# Substitutions in a minibinder against E. coli HypC

The binder covers a surface of the *Escherichia coli* hydrogenase maturation factor HypC formed by the N-terminal residues, a largely hydrophobic patch of strands and loops, and a helical region bearing acidic side chains. Every structure and outcome here is computed, so effects on binding are plausible estimates rather than measurements.

Target sequence: CIGVPGQIRTIDGNQAKVDVCGIQRDVDLTLVGSCDENGQPRVGQWVLVHVGFAMSVINEAEARDTLDALQNMFDVEPDVGALLYGEEK

Starting binder, 91 residues: SAKKIVAILVKQQKNTIYAIADRVYDEEDGLSVKDFIDKAMNQLAGLIDKVADELYLEQDDGLSKDEIRPIVRDFFQFYIFHHLILLKKNR

The two are predicted to dock like this:
């Protein structure tokens, strides 16, 4: 159930290459769209990625806050990793 | 695909999911992440079943309800978990 921040590198239609912690992933942009409200392509923007989908658009501060929160939760509640990651990943 | 349809249908429920998460967060202090998610998911069980039923009736991919429900639950948990991050940040 965890969403991981990633930065959009390239877009082809509703599909994108997204850099997630240094690893490039294929991501479907259907939920957020490939262009922002001003009609600009989302290249360079940040998204929360879950199971191959961009679930929401976030800014750099939100991406950092999310990564910090994930690290803190794993440090404080080790069983959260089992809940969120399980054996499915 | 089934996962894409689930993603779309569950996103339509986002505001309801957030409202339930807000209520659980306001009602109980000191919940672990696991306990918070469990409580919110329990309160959303009826909606989860409704969304799974709608997906089952709308798709003809041959998936059973038992195959659909876990996918729906995963997307509900996504919204609950990431809303908790925001609640802890802002409250």
């Amino acid at each position: 159930c965890i969403g991981v921040p990633g930065q959009i590198r390239t877009i082809d239609g509703n599909q994108a290459k997204v850099d997630v912690c240094g690893i490039q992933r294929d991501v479907d942009l259907t939920l957020v769209g490939s262009c922002d409200e001003n009609g600009q392509p989302r290249v360079g923007q940040w998204v929360l990625v879950h199971v191959g989908f961009a679930m929401s658009v976030i800014n750099e501060a939100e991406a950092r806050d999310t990564l910090d929160a994930l690290q803190n939760m794993f440090d404080v509640e080790p069983d959260v990793g089992a809940l969120l990651y399980g054996e499915e990943k | 695909s089934a996962k894409k349809i689930v993603a779309i249908l569950v996103k339509q429920q986002k505001n309801t999911i957030y409202a339930i998460a807000d209520r659980v967060y306001d009602e109980e202090d000191g919940l672990s992440v696991k306990d918070f998610i469990d409580k919110a998911m329990n309160q959303l069980a009826g909606l989860i079943d409704k969304v799974a039923d709608e997906l089952y009736l709308e798709q003809d991919d041959g998936l059973s309800k038992d195959e659909i429900r876990p996918i729906v639950r995963d997307f509900f948990q996504f919204y609950i978990f990431h809303h908790l991050i925001l609640l802890k940040k802002n409250r």

Binder helix 3 supplies most of the starting interface, helix 1 lies against target D28, T30, L31 and F53, and helix 2 reaches target M73 and V80. All substitutions are in the binder. Each trial is made on the baseline, the best design so far, and compared with it.

## Trial 1: K3→M, K11→H

The K3→M, K11→H variant's predicted grip on the target is tighter than the starting design's. In helix 1, K3 only grazes target F53, whereas M3 rests against target V51. H11 stays against target L31 but lacks the lysine's hydrogen bond to that residue's backbone. Less charged side chains may suit these hydrophobic neighbours, though neither substitution can be credited alone. Both enter the baseline.

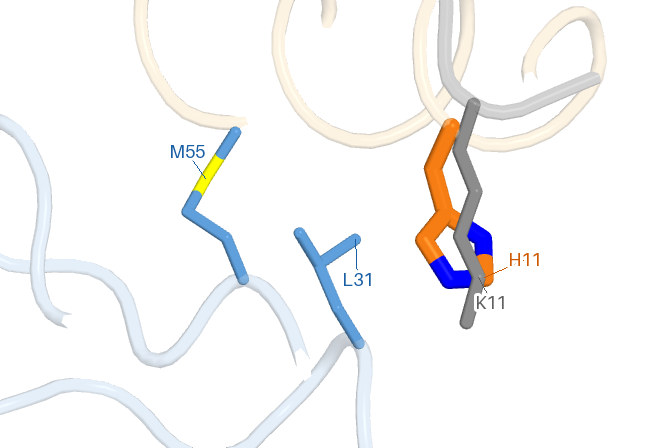
K11→H beside target L31 and M55, with the old side chain gray, the new one orange and target residues blue. Only one of the repeated predictions is pictured each time, with dashes for its possible hydrogen bonds; the discussion ignores those that don't recur across predictions.

## Trial 2: H11→Q, Q77→E

Against the baseline, H11→Q with Q77→E is predicted to leave binding about the same. Q11 restores the hydrogen bond to the backbone of target L31, and E77 in helix 3 touches target C1 as the glutamine does. Binder K4 no longer packs against target T30, nor F78 against target I2. Neither substitution is kept.

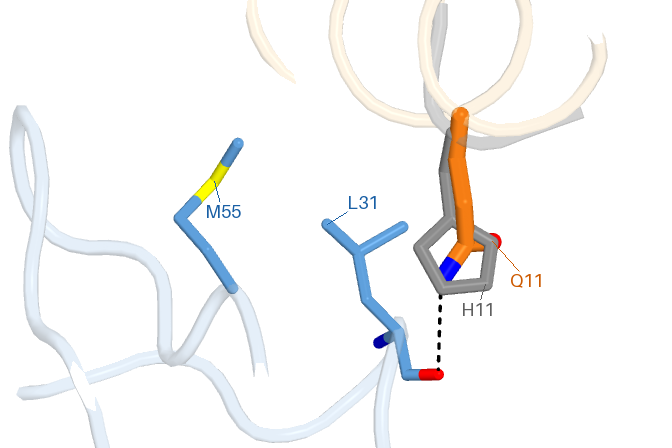
H11→Q beside target L31 and M55.

## Trial 3: K34→R, A40→G

K34→R with A40→G keeps computed affinity near baseline. Neither helix 2 position has a steady target contact before or after, which may explain the tolerance. Elsewhere, binder F81 and I85 gain packing, while K89 loses its salt bridge to target D65. The baseline stands.

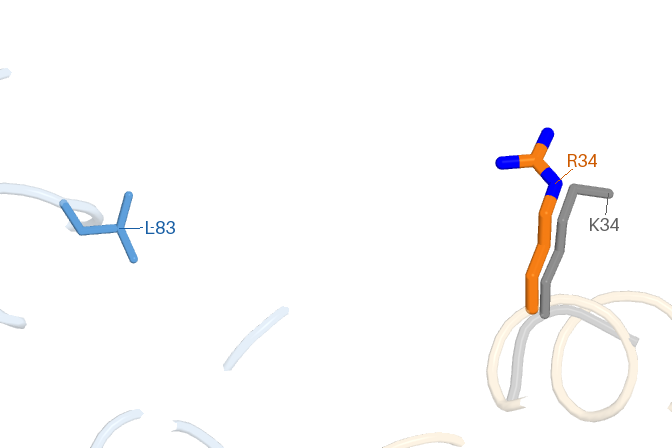
K34→R with target L83.

## Trial 4: F78→W, F81→M, H82→T

With F78→W, F81→M and H82→T, the modelled grip is far looser. All three sit in helix 3. W78 keeps most of the phenylalanine's partners but loses target C1, and M81 loses target L70. Binder H82 lies against target G3 and L48 and hydrogen bonds to the G3 backbone, whereas the shorter T82 only brushes target I2. A poorer fit around the target's N-terminus is a likely cause, and the set is dropped.

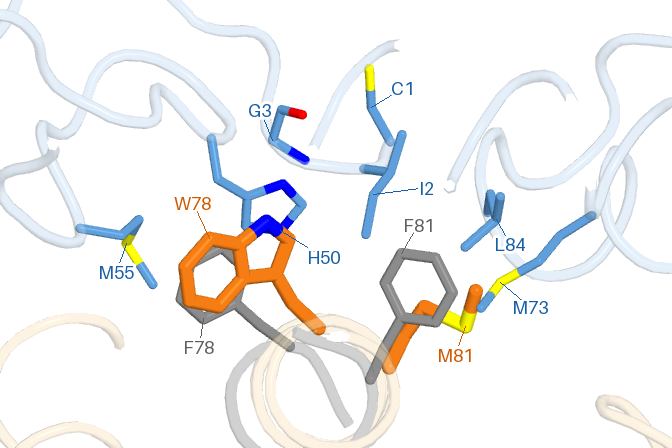
F78→W and F81→M among target C1, I2, G3, H50, M55, M73 and L84.

## Trial 5: H82→Q, K89→Y

H82→Q with K89→Y is predicted to make a poorer binder than the baseline. Q82 still touches target L48 but loses both packing and the hydrogen bond at target G3, suggesting that a flexible amide cannot stand in for the ring. Near the end of helix 3, uncharged Y89 meets target D65 without a salt bridge. Either loss could contribute, and neither substitution is kept.

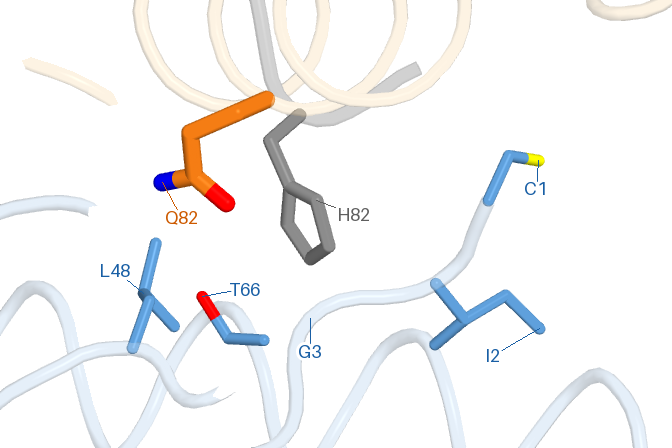
H82→Q with target C1, I2, G3, L48 and T66.

## Trial 6: V10→I, H11→K, Q77→E

Together, V10→I, H11→K and Q77→E sharply lower predicted affinity. Position 10 has no steady target contact either way, K11 regains the hydrogen bond to target L31, and E77 stays on target C1. These local contacts do not explain the drop, although binder F78 also loses target C1 and I2. Because Q77→E is tolerated in trial 2, the helix 1 changes or the combination are more suspect. The baseline is unchanged.

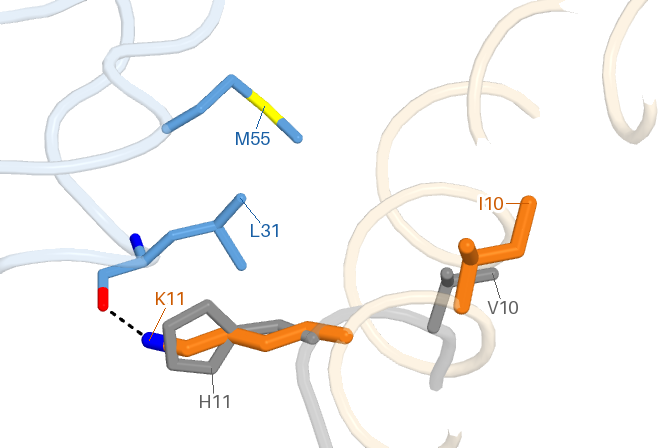
H11→K and V10→I with target L31 and M55.

## Trial 7: I8→L, F81→L, K89→N

The I8→L, F81→L, K89→N variant's expected grip is about as tight as before. L8 in helix 1 settles against target L31, which the isoleucine hardly reaches. L81 loses target L70 but keeps I2, M73 and L84, while N89 gives up the salt bridge to target D65. Gains may offset losses, but neither the ring at 81 nor that salt bridge appears essential. None of the three is carried forward.

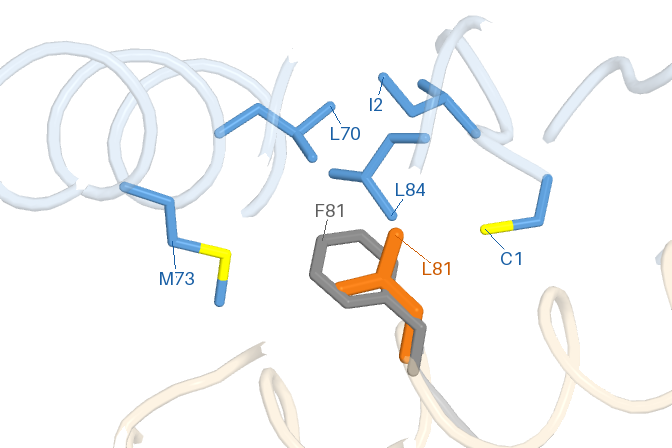
F81→L among target C1, I2, L70, M73 and L84.

## Trial 8: Q77→I, H82→E

Against the baseline, Q77→I with H82→E is predicted to give a much poorer binder. I77 leaves target C1, and E82 keeps target L48 but loses G3. Binder D74 and F78 also lose their hold on target C1. Unlike histidine, a charged glutamate cannot donate a hydrogen bond, and it is costly to bury beside leucine, which may account for part of the loss. The pair is dropped.

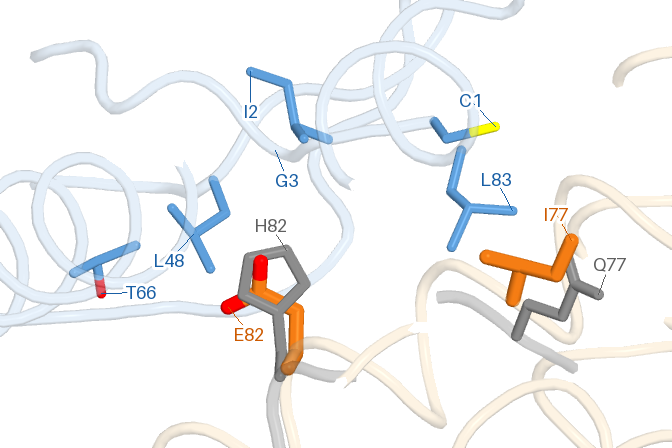
H82→E and Q77→I with target C1, I2, G3, L48, T66 and L83.

## Trial 9: F78→Y, I85→K

F78→Y with I85→K takes computed affinity far below baseline. Y78 retains the phenylalanine's partners except target L48. Further along helix 3, K85 trades packing against target A69 for a hydrogen bond to T66, and binder F81 loses target L70 and M73. Both substitutions add polar groups to a hydrophobic face, plausibly disrupting its fit. Neither is kept.

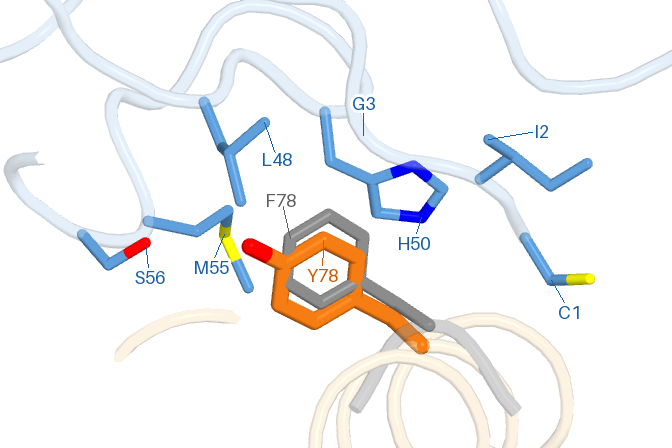
F78→Y among target C1, I2, G3, L48, H50, M55 and S56.

## Trial 10: H11→F, F78→S, F81→V

With H11→F, F78→S and F81→V, the predicted grip is looser. F11 still lies on target L31. S78 hydrogen bonds to target G3 and H50 but no longer reaches C1, L48 or M55, and V81 loses target L70 and M73. Binder D74 also loses its hydrogen bonds to target C1 and H50. The new polar contacts apparently fail to repay these losses, and the baseline stands.

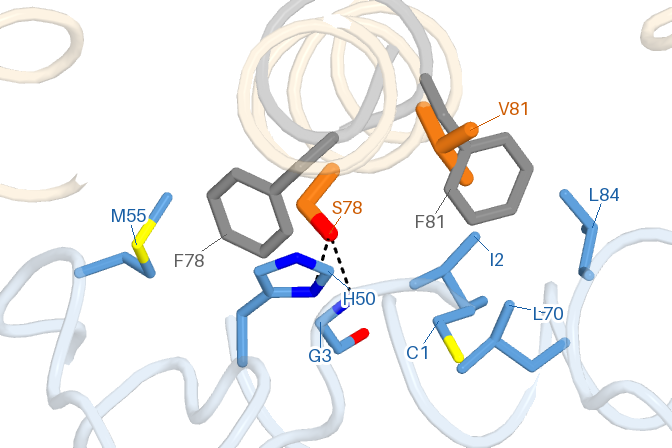
F78→S and F81→V with target C1, I2, G3, H50, M55, L70 and L84.

## Trial 11: A7→M, H82→L

A7→M with H82→L is expected to leave a far poorer binder. The variant cannot be placed reliably on the target, so its contacts are unknown. In the baseline, the small A7 of helix 1 fits against target L31 and F53, where methionine might be crowded. Leucine at 82 could not supply the histidine's hydrogen bond to target G3. Both substitutions are discarded.

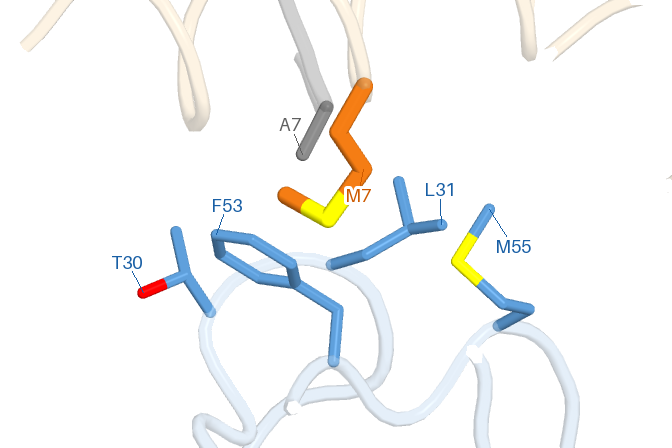
A7→M with target T30, L31, F53 and M55.

## Trial 12: K34→Y, I37→Y

Relative to the baseline, K34→Y with I37→Y greatly lowers predicted affinity. In helix 2, Y34 gains packing against target D79, V80 and L83 and a hydrogen bond to the D79 backbone, while Y37 loses the isoleucine's faint contact with target L83. Meanwhile binder H82 loses target G3, and K89 its salt bridge to target D65. The new helix 2 contacts may come at the expense of helix 3. The pair is not kept.

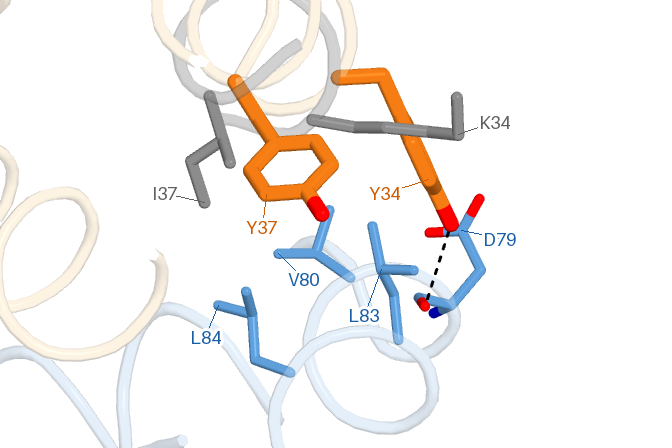
K34→Y and I37→Y with target D79, V80, L83 and L84.

## Trial 13: M3→H, H11→K

The M3→H, H11→K variant's modelled grip is looser than before. Position 3 moves from target V51 to F53 and E88, and K11 again hydrogen bonds to the backbone of target L31. As in trial 1, the design with M3 and H11 is favored despite lacking that bond, though the two positions remain unseparated. The baseline keeps M3 and H11.

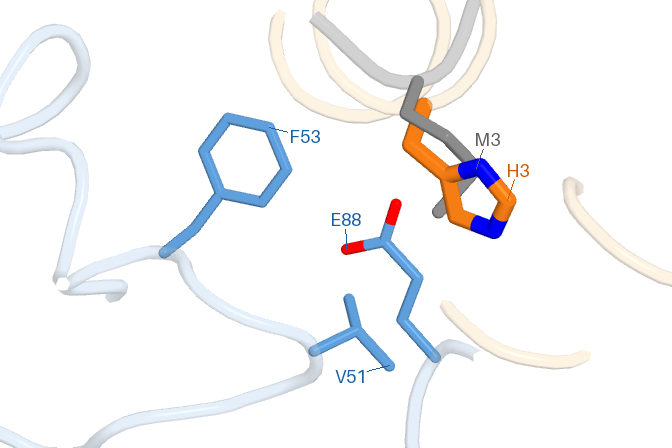
M3→H with target V51, F53 and E88.

## Trial 14: D74→S, Y79→F, F81→T

Against the baseline, D74→S, Y79→F and F81→T are predicted to make a much poorer binder. No trustworthy bound arrangement emerges, leaving only the old helix 3 contacts as a guide. Serine may be too short for the aspartate's hydrogen bonds to target C1 and H50, and threonine too small and polar to cover target I2, L70, M73 and L84. Y79→F removes a hydroxyl from a ring resting on target M55. All three are dropped.

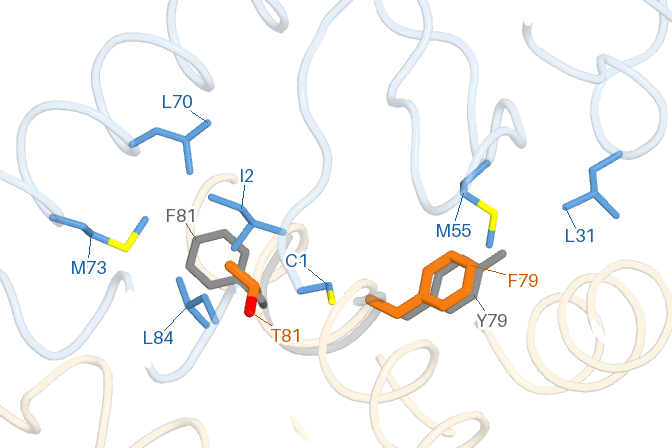
F81→T and Y79→F with target C1, I2, L31, M55, L70, M73 and L84.

## Trial 15: D29→P, L55→A, K88→R

Together, D29→P, L55→A and K88→R raise predicted affinity. In helix 3, R88 forms a salt bridge with target E77 where the lysine has no steady partner, perhaps through arginine's longer reach. Binder positions 29, in a loop, and 55, in helix 2, make no lasting target contact before or after, but could affect the fold, for example by proline stiffening the loop. Binder M3 loses target V51. The credit cannot be divided, and all three join the baseline.

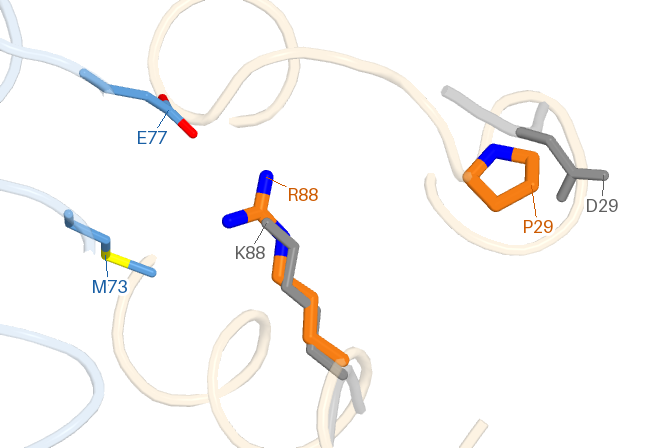
K88→R and D29→P with target M73 and E77.

## Trial 16: K4→T, Q77→I, F78→W

With K4→T, Q77→I and F78→W, the computed grip is far looser. T4 in helix 1 lacks the lysine's salt bridge to target D28 and hydrogen bond to T30. I77 leaves target C1, and W78 loses target C1, I2 and G3. Binder D74 and H82 lose their hydrogen bonds to that segment's backbone too. As in trial 4, tryptophan may be too bulky here, though it is never tested alone. The baseline stands.

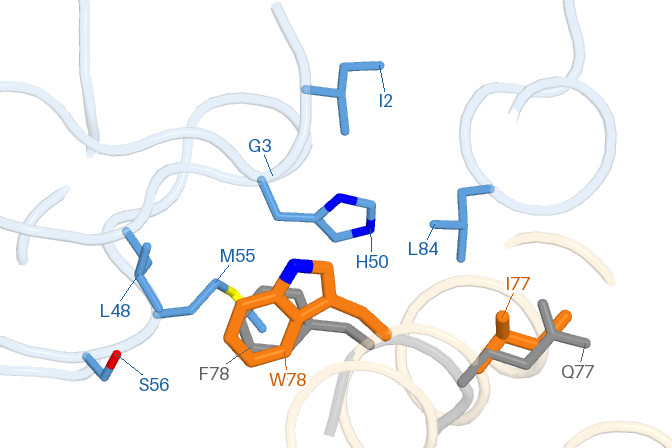
F78→W and Q77→I with target I2, G3, L48, H50, M55, S56 and L84.

## Trial 17: I20→T, L86→K

I20→T with L86→K is predicted to give a slightly better binder. Position 20 in helix 1 has no steady target contact in either form. In helix 3, K86 just reaches target E62, which the leucine does not engage. Charge attraction could help, but so faint a contact is weak evidence. Both substitutions are kept.

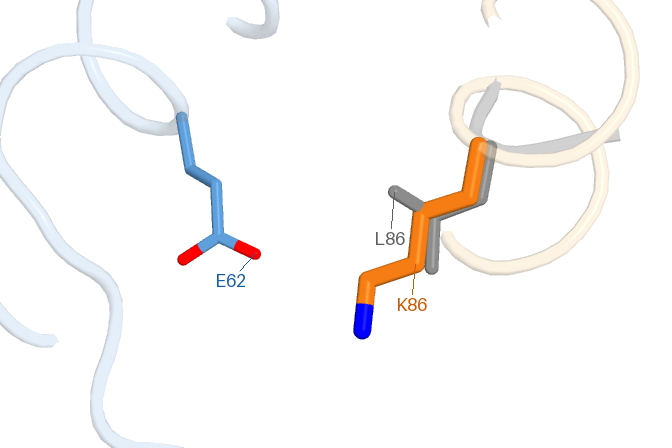
L86→K with target E62.

## The resulting design

The trial 17 variant is the best overall and is predicted to bind far better than the starting design. It carries K3→M, K11→H, I20→T, D29→P, L55→A, L86→K and K88→R.

Final sequence: SAMKIVAILVHQQKNTIYATADRVYDEEPGLSVKDFIDKAMNQLAGLIDKVADEAYLEQDDGLSKDEIRPIVRDFFQFYIFHHLIKLRKNR

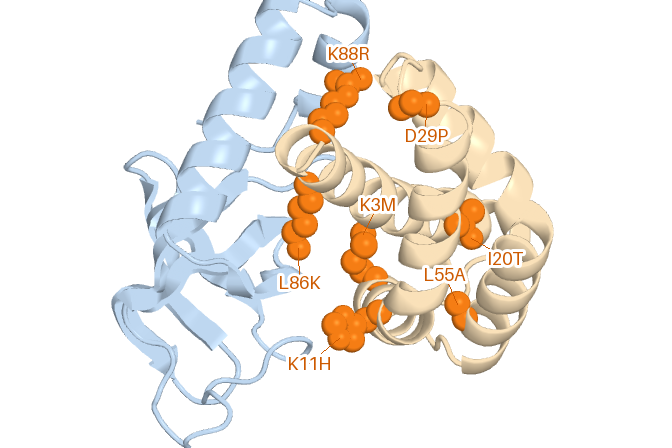
The whole final complex, with the target pale blue, the binder pale orange and side chains that differ from the start as orange spheres.

## What HypC wants from a binder

The predictions favor a helix fitted closely to the target's N-terminus and neighbouring strands. Binder D74 hydrogen bonds to target C1 and H50, F78 covers target C1, G3, L48, H50 and M55, and H82 hydrogen bonds to the backbone of target G3. Every variant replacing F78 or H82 fares worse, although each carries other substitutions. Binder F75, Y79, F81 and I85 extend the hydrophobic face, and leucine appears tolerable at 81.

Around this core, the predictions favor M3 with H11 and a small residue at 7 in helix 1, near target L31 and F53. They also favor basic side chains facing the target's acids: K4 at D28, R88 at E77 and, tentatively, K86 near E62. The salt bridge from binder K89 to target D65 seems more dispensable.

The predictions argue against bulkier or more polar residues at 78, small ones at 81, charge at 85, replacing H82, and paired tyrosines at 34 and 37. Added peripheral contacts do not appear to compensate for losing the hydrogen bonds to the target's N-terminal backbone.